# A minibinder at the surface of YfcL

The target is the YfcL protein from Gallaecimonas.

Target sequence: MAYQQFLDNIQTQLDDLVVTGSDDDLFASGYLQGHVSLSAGQYELEETEPQVAELKVRVKASLNKAIEAGELNPQDQALVVGLWERVSQ

Starting binder: PEESILSRIKEVIKTLQEEGKPIDIESIIEYLEENDLDELAELVKNSPELQPFLEYLIKALNQ

Structure prediction before any mutation:
């Protein structure tokens, strides 16, 4: 899957969930979008050729760092991680 | 159950909405600092992941 198409598919899925999902889905979607956006933006700063596999590594690392910093309790962690697995197929 | 950063942010946003206050990052930080949640306010300021998250939420809530 091409890199930009992968990002577009994630964005589309998250936007749809914001409209159709619960309040928990809204906040989990926004939280995940923040990590994806940050990781994708770092590629732009590095001026390297972006790749889907590398973006997935960076997003997972970004989520793990936030979890270690105490941003999510176990319940919210499960929601955000599950959502990432769903949208990053 | 312990409160998370995410659940606290949900509560702040609901409170700002109920009070008719603007929903933006500055208002969220000010609310946190005024309500003895300075540690969370510092996390919002210092966590680069939280800035795009809050921007996304604010746009969604203002649609």
């Amino acid at each position: 899957m091409a890199y930009q198409q992968f990002l577009d598919n994630i964005q589309t899925q998250l936007d749809d969930l914001v409209v159709t999902g619960s309040d928990d889905d809204l906040f989990a979607s926004g939280y995940l979008q923040g990590h994806v956006s940050l990781s994708a933006g770092q590629y732009e700063l590095e001026e390297t050729e972006p790749q889907v596999a590398e973006l997935k590594v960076r997003v997972k690392a970004s989520l793990n760092k936030a979890i270690e910093a105490g941003e999510l309790n176990p319940q919210d962690q499960a929601l955000v991680v599950g959502l990432w697995e769903r949208v990053s197929q | 159950p312990e409160e998370s950063i995410l659940s606290r942010i949900k509560e702040v946003i609901k409170t700002l909405q109920e009070e008719g206050k603007p929903i933006d990052i500055e208002s969220i930080i000010e609310y946190l600092e005024e309500n003895d949640l300075d540690e969370l306010a510092e996390l919002v300021k210092n966590s680069p992941e939280l800035q795009p998250f809050l921007e996304y939420l604010i746009k969604a809530l203002n649609q």

Nothing here was measured: all structures and effects on binding are computed predictions.

## Around the start of helix 4

There is reason to expect that S47N strengthens binding. S47, in a binder loop, has no lasting contact, whereas the longer asparagine reaches target E71, a plausible source of the gain. This mutant becomes the parent, on which further swaps are made.

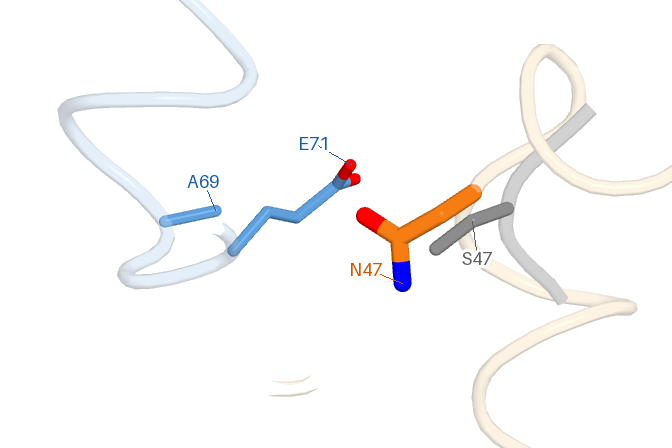
S47N near target A69 and E71, with the old side chain gray, the new one orange and target residues blue. Only one of the repeated predictions is pictured each time, with dashes for its possible hydrogen bonds; the text goes by what most predictions agree on, which may be fewer bonds.

In silico, S7E, K14Y and E49H together raise affinity, giving a new parent. On helix 4, E49 lay near the like charge of target E71; histidine hydrogen-bonds to it instead, keeps target H35 and adds Y31. On helix 1, Y14 rests against target F27, which lysine only grazed, while E7 comes unfavorably near target D76. Relief of repulsion at 49 may help, but no swap is isolated.

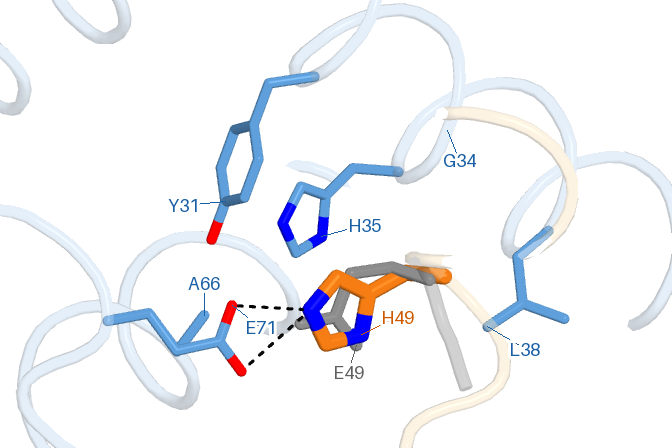
E49H among target Y31, H35 and E71.

For P48I, the predicted verdict is a greatly impaired binder, and the parent stays. Both side chains meet target L38, but binder L6 and H49 lose target Y31, and binder P52 loses G34. A bulky, branched residue at the start of helix 4 may shift how the binder sits.

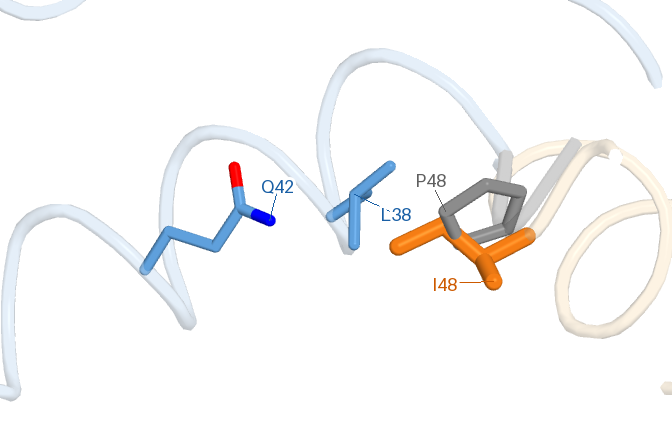
P48I beside target L38 and Q42.

## The binder's N-terminus

The I5T mutant seems, by prediction, to bind more strongly than the parent, and replaces it. Like isoleucine, threonine touches target E71 and shares a backbone hydrogen bond with it. Binder L50 gains E71, while Y56 loses a hydrogen bond to the backbone of target L14. These contacts do not clearly explain the gain.

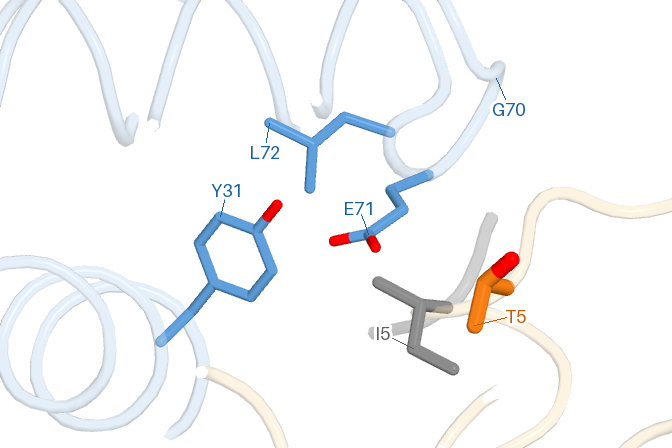
I5T beside target G70, E71 and L72.

S4Q is expected to weaken binding greatly and is dropped. The loop serine lies against target L72 and N73; with glutamine the binder docks differently, and residue 4 merely brushes target Q42. Why the binder moves is unclear.

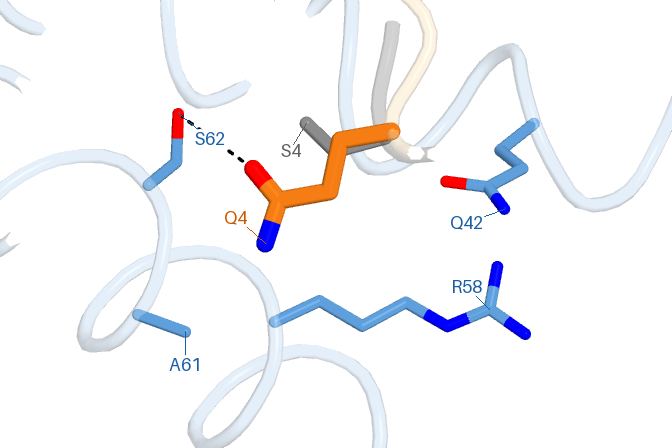
S4Q with the old binder laid onto the new pose, showing target Q42, R58, A61 and S62.

## Helix 4 and the surface around target G30

In silico, combining E7R, F53Y, Y56F and L57A lowers affinity sharply, so the parent stays. R7 trades repulsion for salt bridges with target D24 and D76, but binder K10 loses its own bridge to D76. Y53 keeps the phenylalanine's contacts. F56 lacks the hydroxyl to bond with target D15, and A57 no longer reaches target L26. These losses may outweigh the new charge pairs.

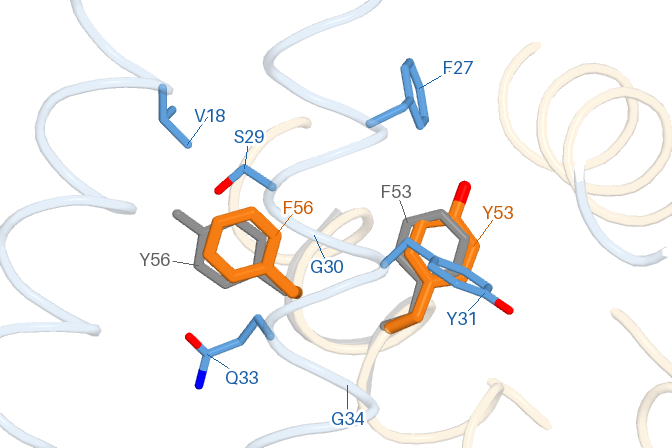
Y56F and F53Y against target V18, F27, G30, Y31 and Q33.

For D24S, L32M and P52E together, the computed verdict is an improved binder, which becomes the parent. Binder positions 24 and 32 make no lasting target contact, before or after. E52 touches target G34 and S37, and removing a proline may regularize helix 4. Binder Y56 gains hydrogen bonds to the backbone of target L14 and D15, and T5 moves its backbone bond from target E71 to G70. The credit cannot be divided.

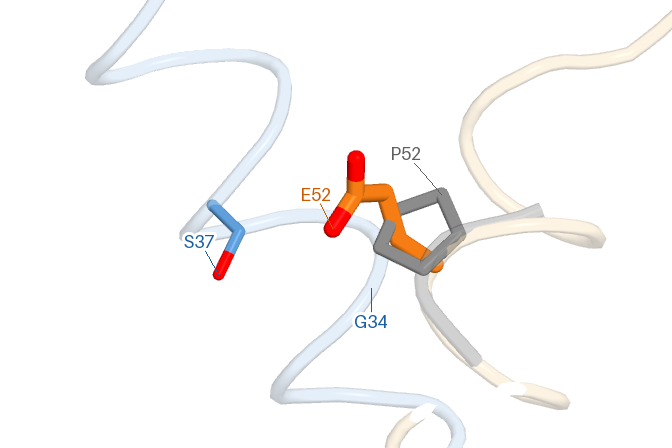
P52E beside target G34 and S37.

With E3P, P48G, L57I and I58V, the modelled binder seems to hold more strongly than the parent, and all four are kept. Positions 3 and 58 stay off the target, and I57 covers target L26 and F27 as leucine did. G48 nearly lets go of target L38, so that contact looks dispensable. Binder E7 now hydrogen-bonds to target N73 instead of crowding D76, and I13 regains target F27, so the benefit may be indirect.

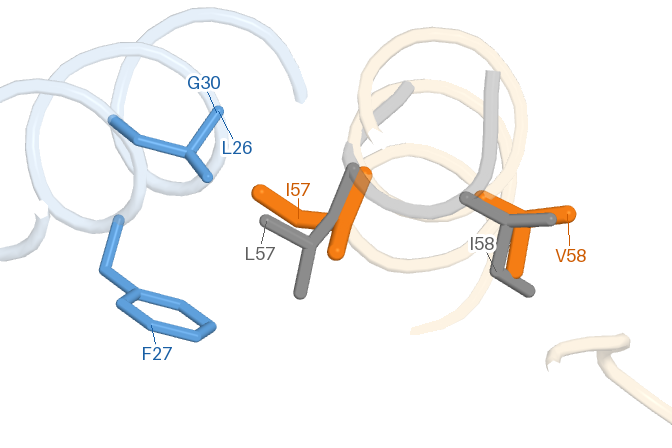
L57I and I58V with target L26, F27 and G30.

There is reason to expect weaker binding from S4Y, L6E, E7Y and Y56W, which are dropped. Y4 adds target P74 and a backbone bond to G70. W56 spreads onto target Q11 and L14 but forfeits the hydrogen bond to D15, as Y7 forfeits the one to N73. E6 puts a negative charge by target D76, where leucine sat snugly. Broader contact apparently fails to make up for poorer polar matching.

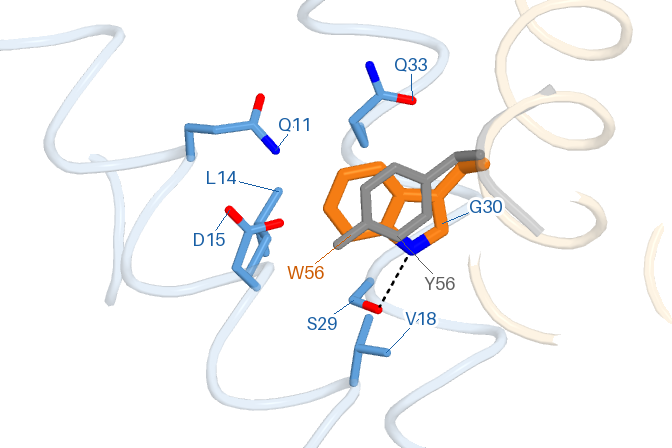
Y56W among target Q11, L14, D15, V18 and Q33.

In silico, K10Y, F53A and Y56D together cut affinity severely, and the parent stays. The mutant cannot be placed reliably on the target, so its contacts are unknown. The swaps remove the lysine paired with target D76 and the rings lying over target G30, and may bring an acid near target D15.

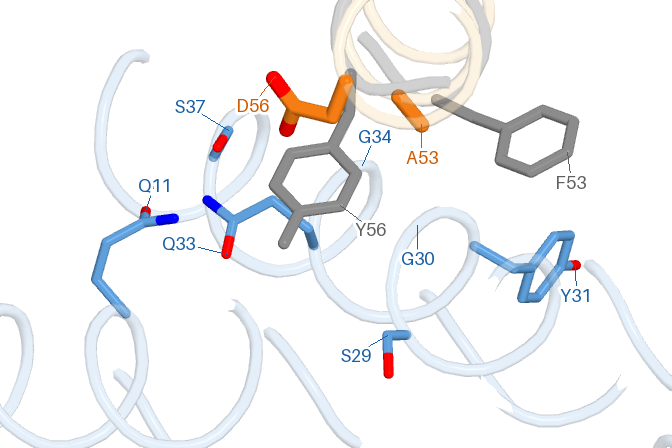
Y56D and F53A laid onto the parent's pose, near target G30, Y31 and Q33.

The predicted verdict on S4F, E52I and I57D is an impaired binder, which is not kept. F4 adds target P74, and I52 adds target Q33 and L38. D57 still meets target L26 and F27, but holding a charge against these nonpolar side chains is probably costly.

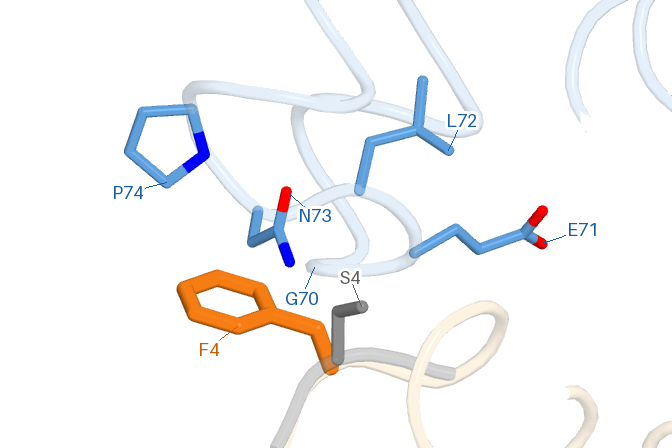
S4F beside target L72, N73 and P74.

## The patches around target H35 and F27

By prediction, the H49N mutant seems to bind less strongly than the parent, which stays. Asparagine keeps target H35 and adds L38, but loses both contact and hydrogen bond with target E71. Binder N47 bonds to E71 instead, apparently without replacing what the histidine ring supplied.

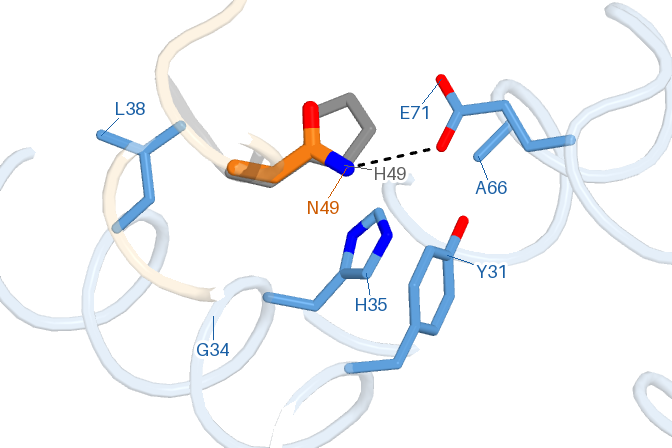
H49N among target H35, L38 and E71.

F53A is expected to leave binding about unchanged and is not adopted. The ring covered target F27, G30 and Y31; alanine keeps only Y31, and binder Y56 loses target D15 and V18. New polar links may compensate, including binder K10 to target D24 and binder E52 to target S37. F53A alone is thus unlikely to explain the large predicted loss with K10Y and Y56D.

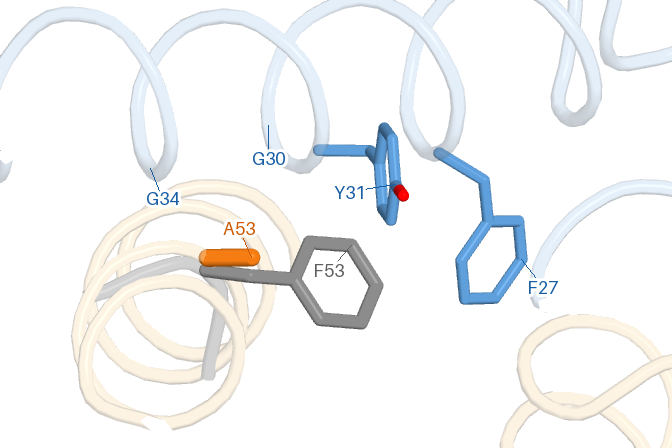
F53A facing target F27, G30 and Y31.

In silico, E7D, K10T and Y14G together lower affinity greatly and are discarded. The shorter D7 loses the hydrogen bond to target N73 and sits near the like charge of D76, with which T10 cannot form a salt bridge. G14 gives up target F27, as does binder I13. Helix 1 seems to lose both its polar and its nonpolar hold.

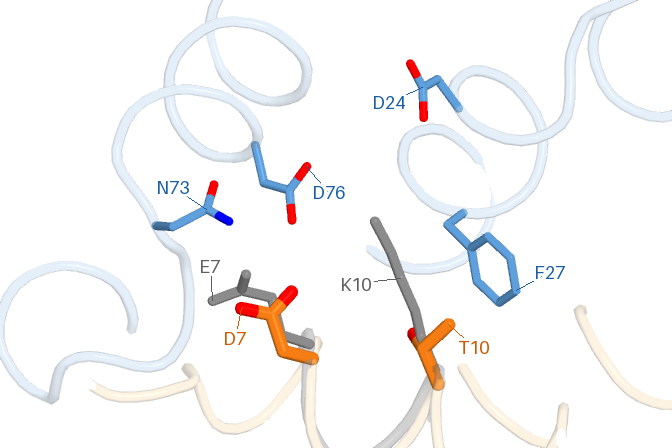
E7D and K10T near target D24, F27, N73 and D76.

For E52N, F53Q and Y56L, the computed verdict is an impaired binder, and the parent stands. N52 and Q53 hydrogen-bond to the backbone of target G34 and F27, respectively. L56, however, keeps only target Q33, losing D15, V18 and G30. Since position 53 tolerates alanine, the missing tyrosine is a reasonable suspect, though it is not tested alone.

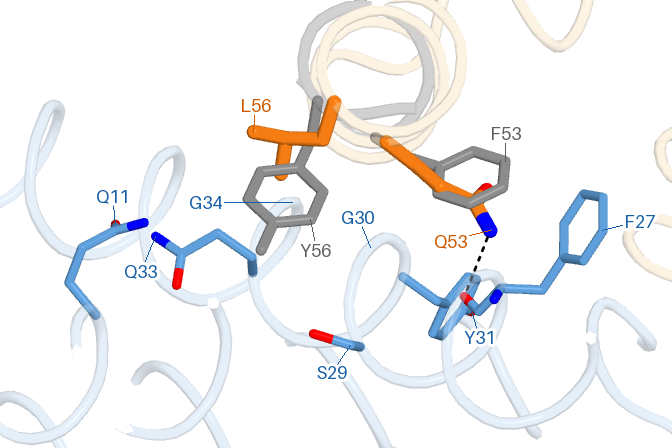
Y56L and F53Q near target F27, G30, Y31 and Q33.

The mutant with T5H, H49Y, E52N and L61F seems, as modelled, to bind less strongly than the parent and is dropped. H5 moves its backbone bond from target G70 to E71. Y49 keeps the hydrogen bond to E71 and adds target Y31, L38 and A66. N52 bonds to the backbone of target G34, and F61 extends from target L26 to F27. The contacts grow and do not explain the loss.

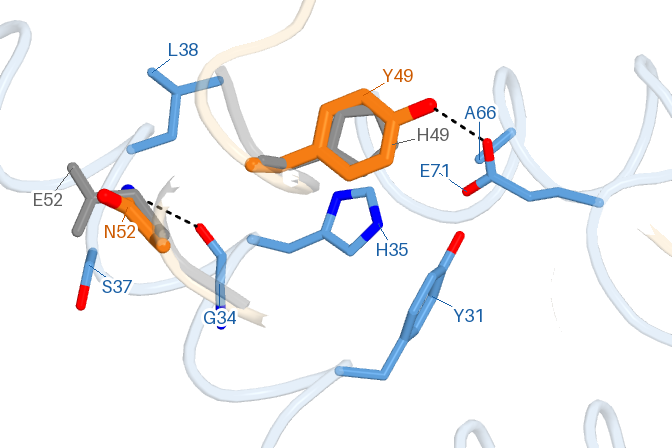
H49Y and E52N among target Y31, G34, H35, L38 and E71.

There is reason to expect that I57M makes binding neither stronger nor weaker, so isoleucine stays. Methionine covers the same target L26 and F27, while binder L61 loses L26 and K10 gains a bridge to target D24. Nonpolar character may matter more here than exact shape.

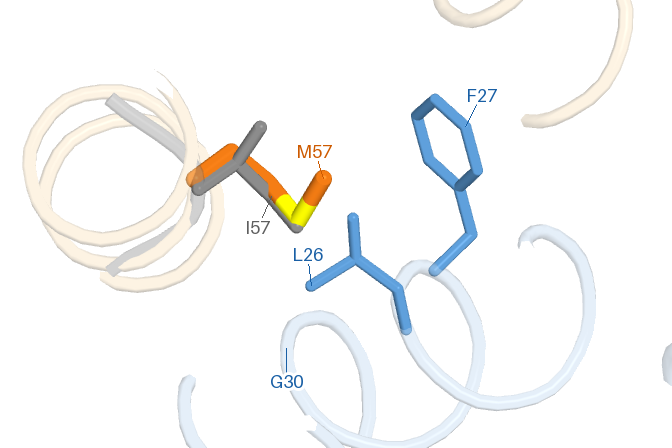
I57M against target L26, F27 and G30.

In silico, K10I lowers affinity drastically and is not kept. Lysine lays its hydrocarbon stem against target F27 and pairs its charged tip with D76. Isoleucine offers only hydrocarbon, and no reliable bound arrangement emerges. The charge and reach of lysine probably matter, consistent with the large predicted losses in the mutants containing K10Y and K10T.

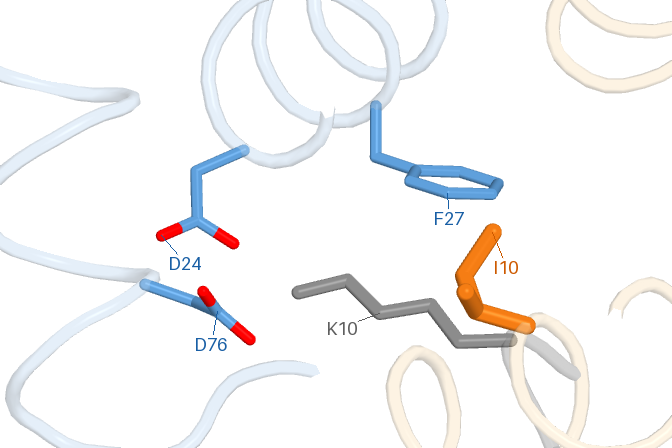
K10I laid onto the parent's pose, near target D24, F27 and D76.

## What YfcL asks of a binder

The best design carries E3P, I5T, S7E, K14Y, D24S, L32M, S47N, P48G, E49H, P52E, L57I and I58V. It is predicted to bind far better than the starting binder, through a confidently modelled interface.

Final binder: PEPSTLERIKEVIYTLQEEGKPISIESIIEYMEENDLDELAELVKNNGHLQEFLEYIVKALNQ

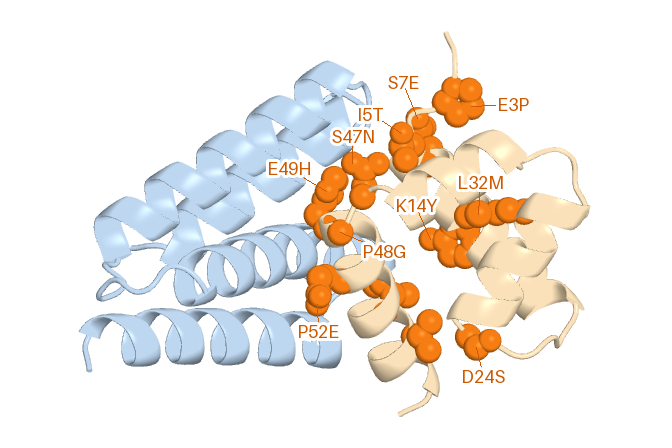
The final complex, with the target pale blue, the binder pale orange and side chains that differ from the start as orange spheres.

On helix 1, the predictions favor lysine at 10, spanning target F27 and D76, with I13 and Y14 also against F27 and L6 against target Y31 and L72. Nearby they favor serine at 4, threonine at 5 and, less certainly, a glutamate at 7 that reaches target N73.

Around helix 4, they favor N47 and H49 facing target E71, and a nonpolar residue at 57 over target L26 and F27. Tyrosine at 56, bonding to target D15, and glutamate at 52 are supported only by combined swaps. Position 53 is forgiving despite its central place.

The predictions argue against losing K10, and against glutamine at 4, isoleucine at 48 or asparagine at 49. More tentatively, they disfavor acids at 6 or 57. Larger side chains that merely touch more of the target bring no dependable predicted gain.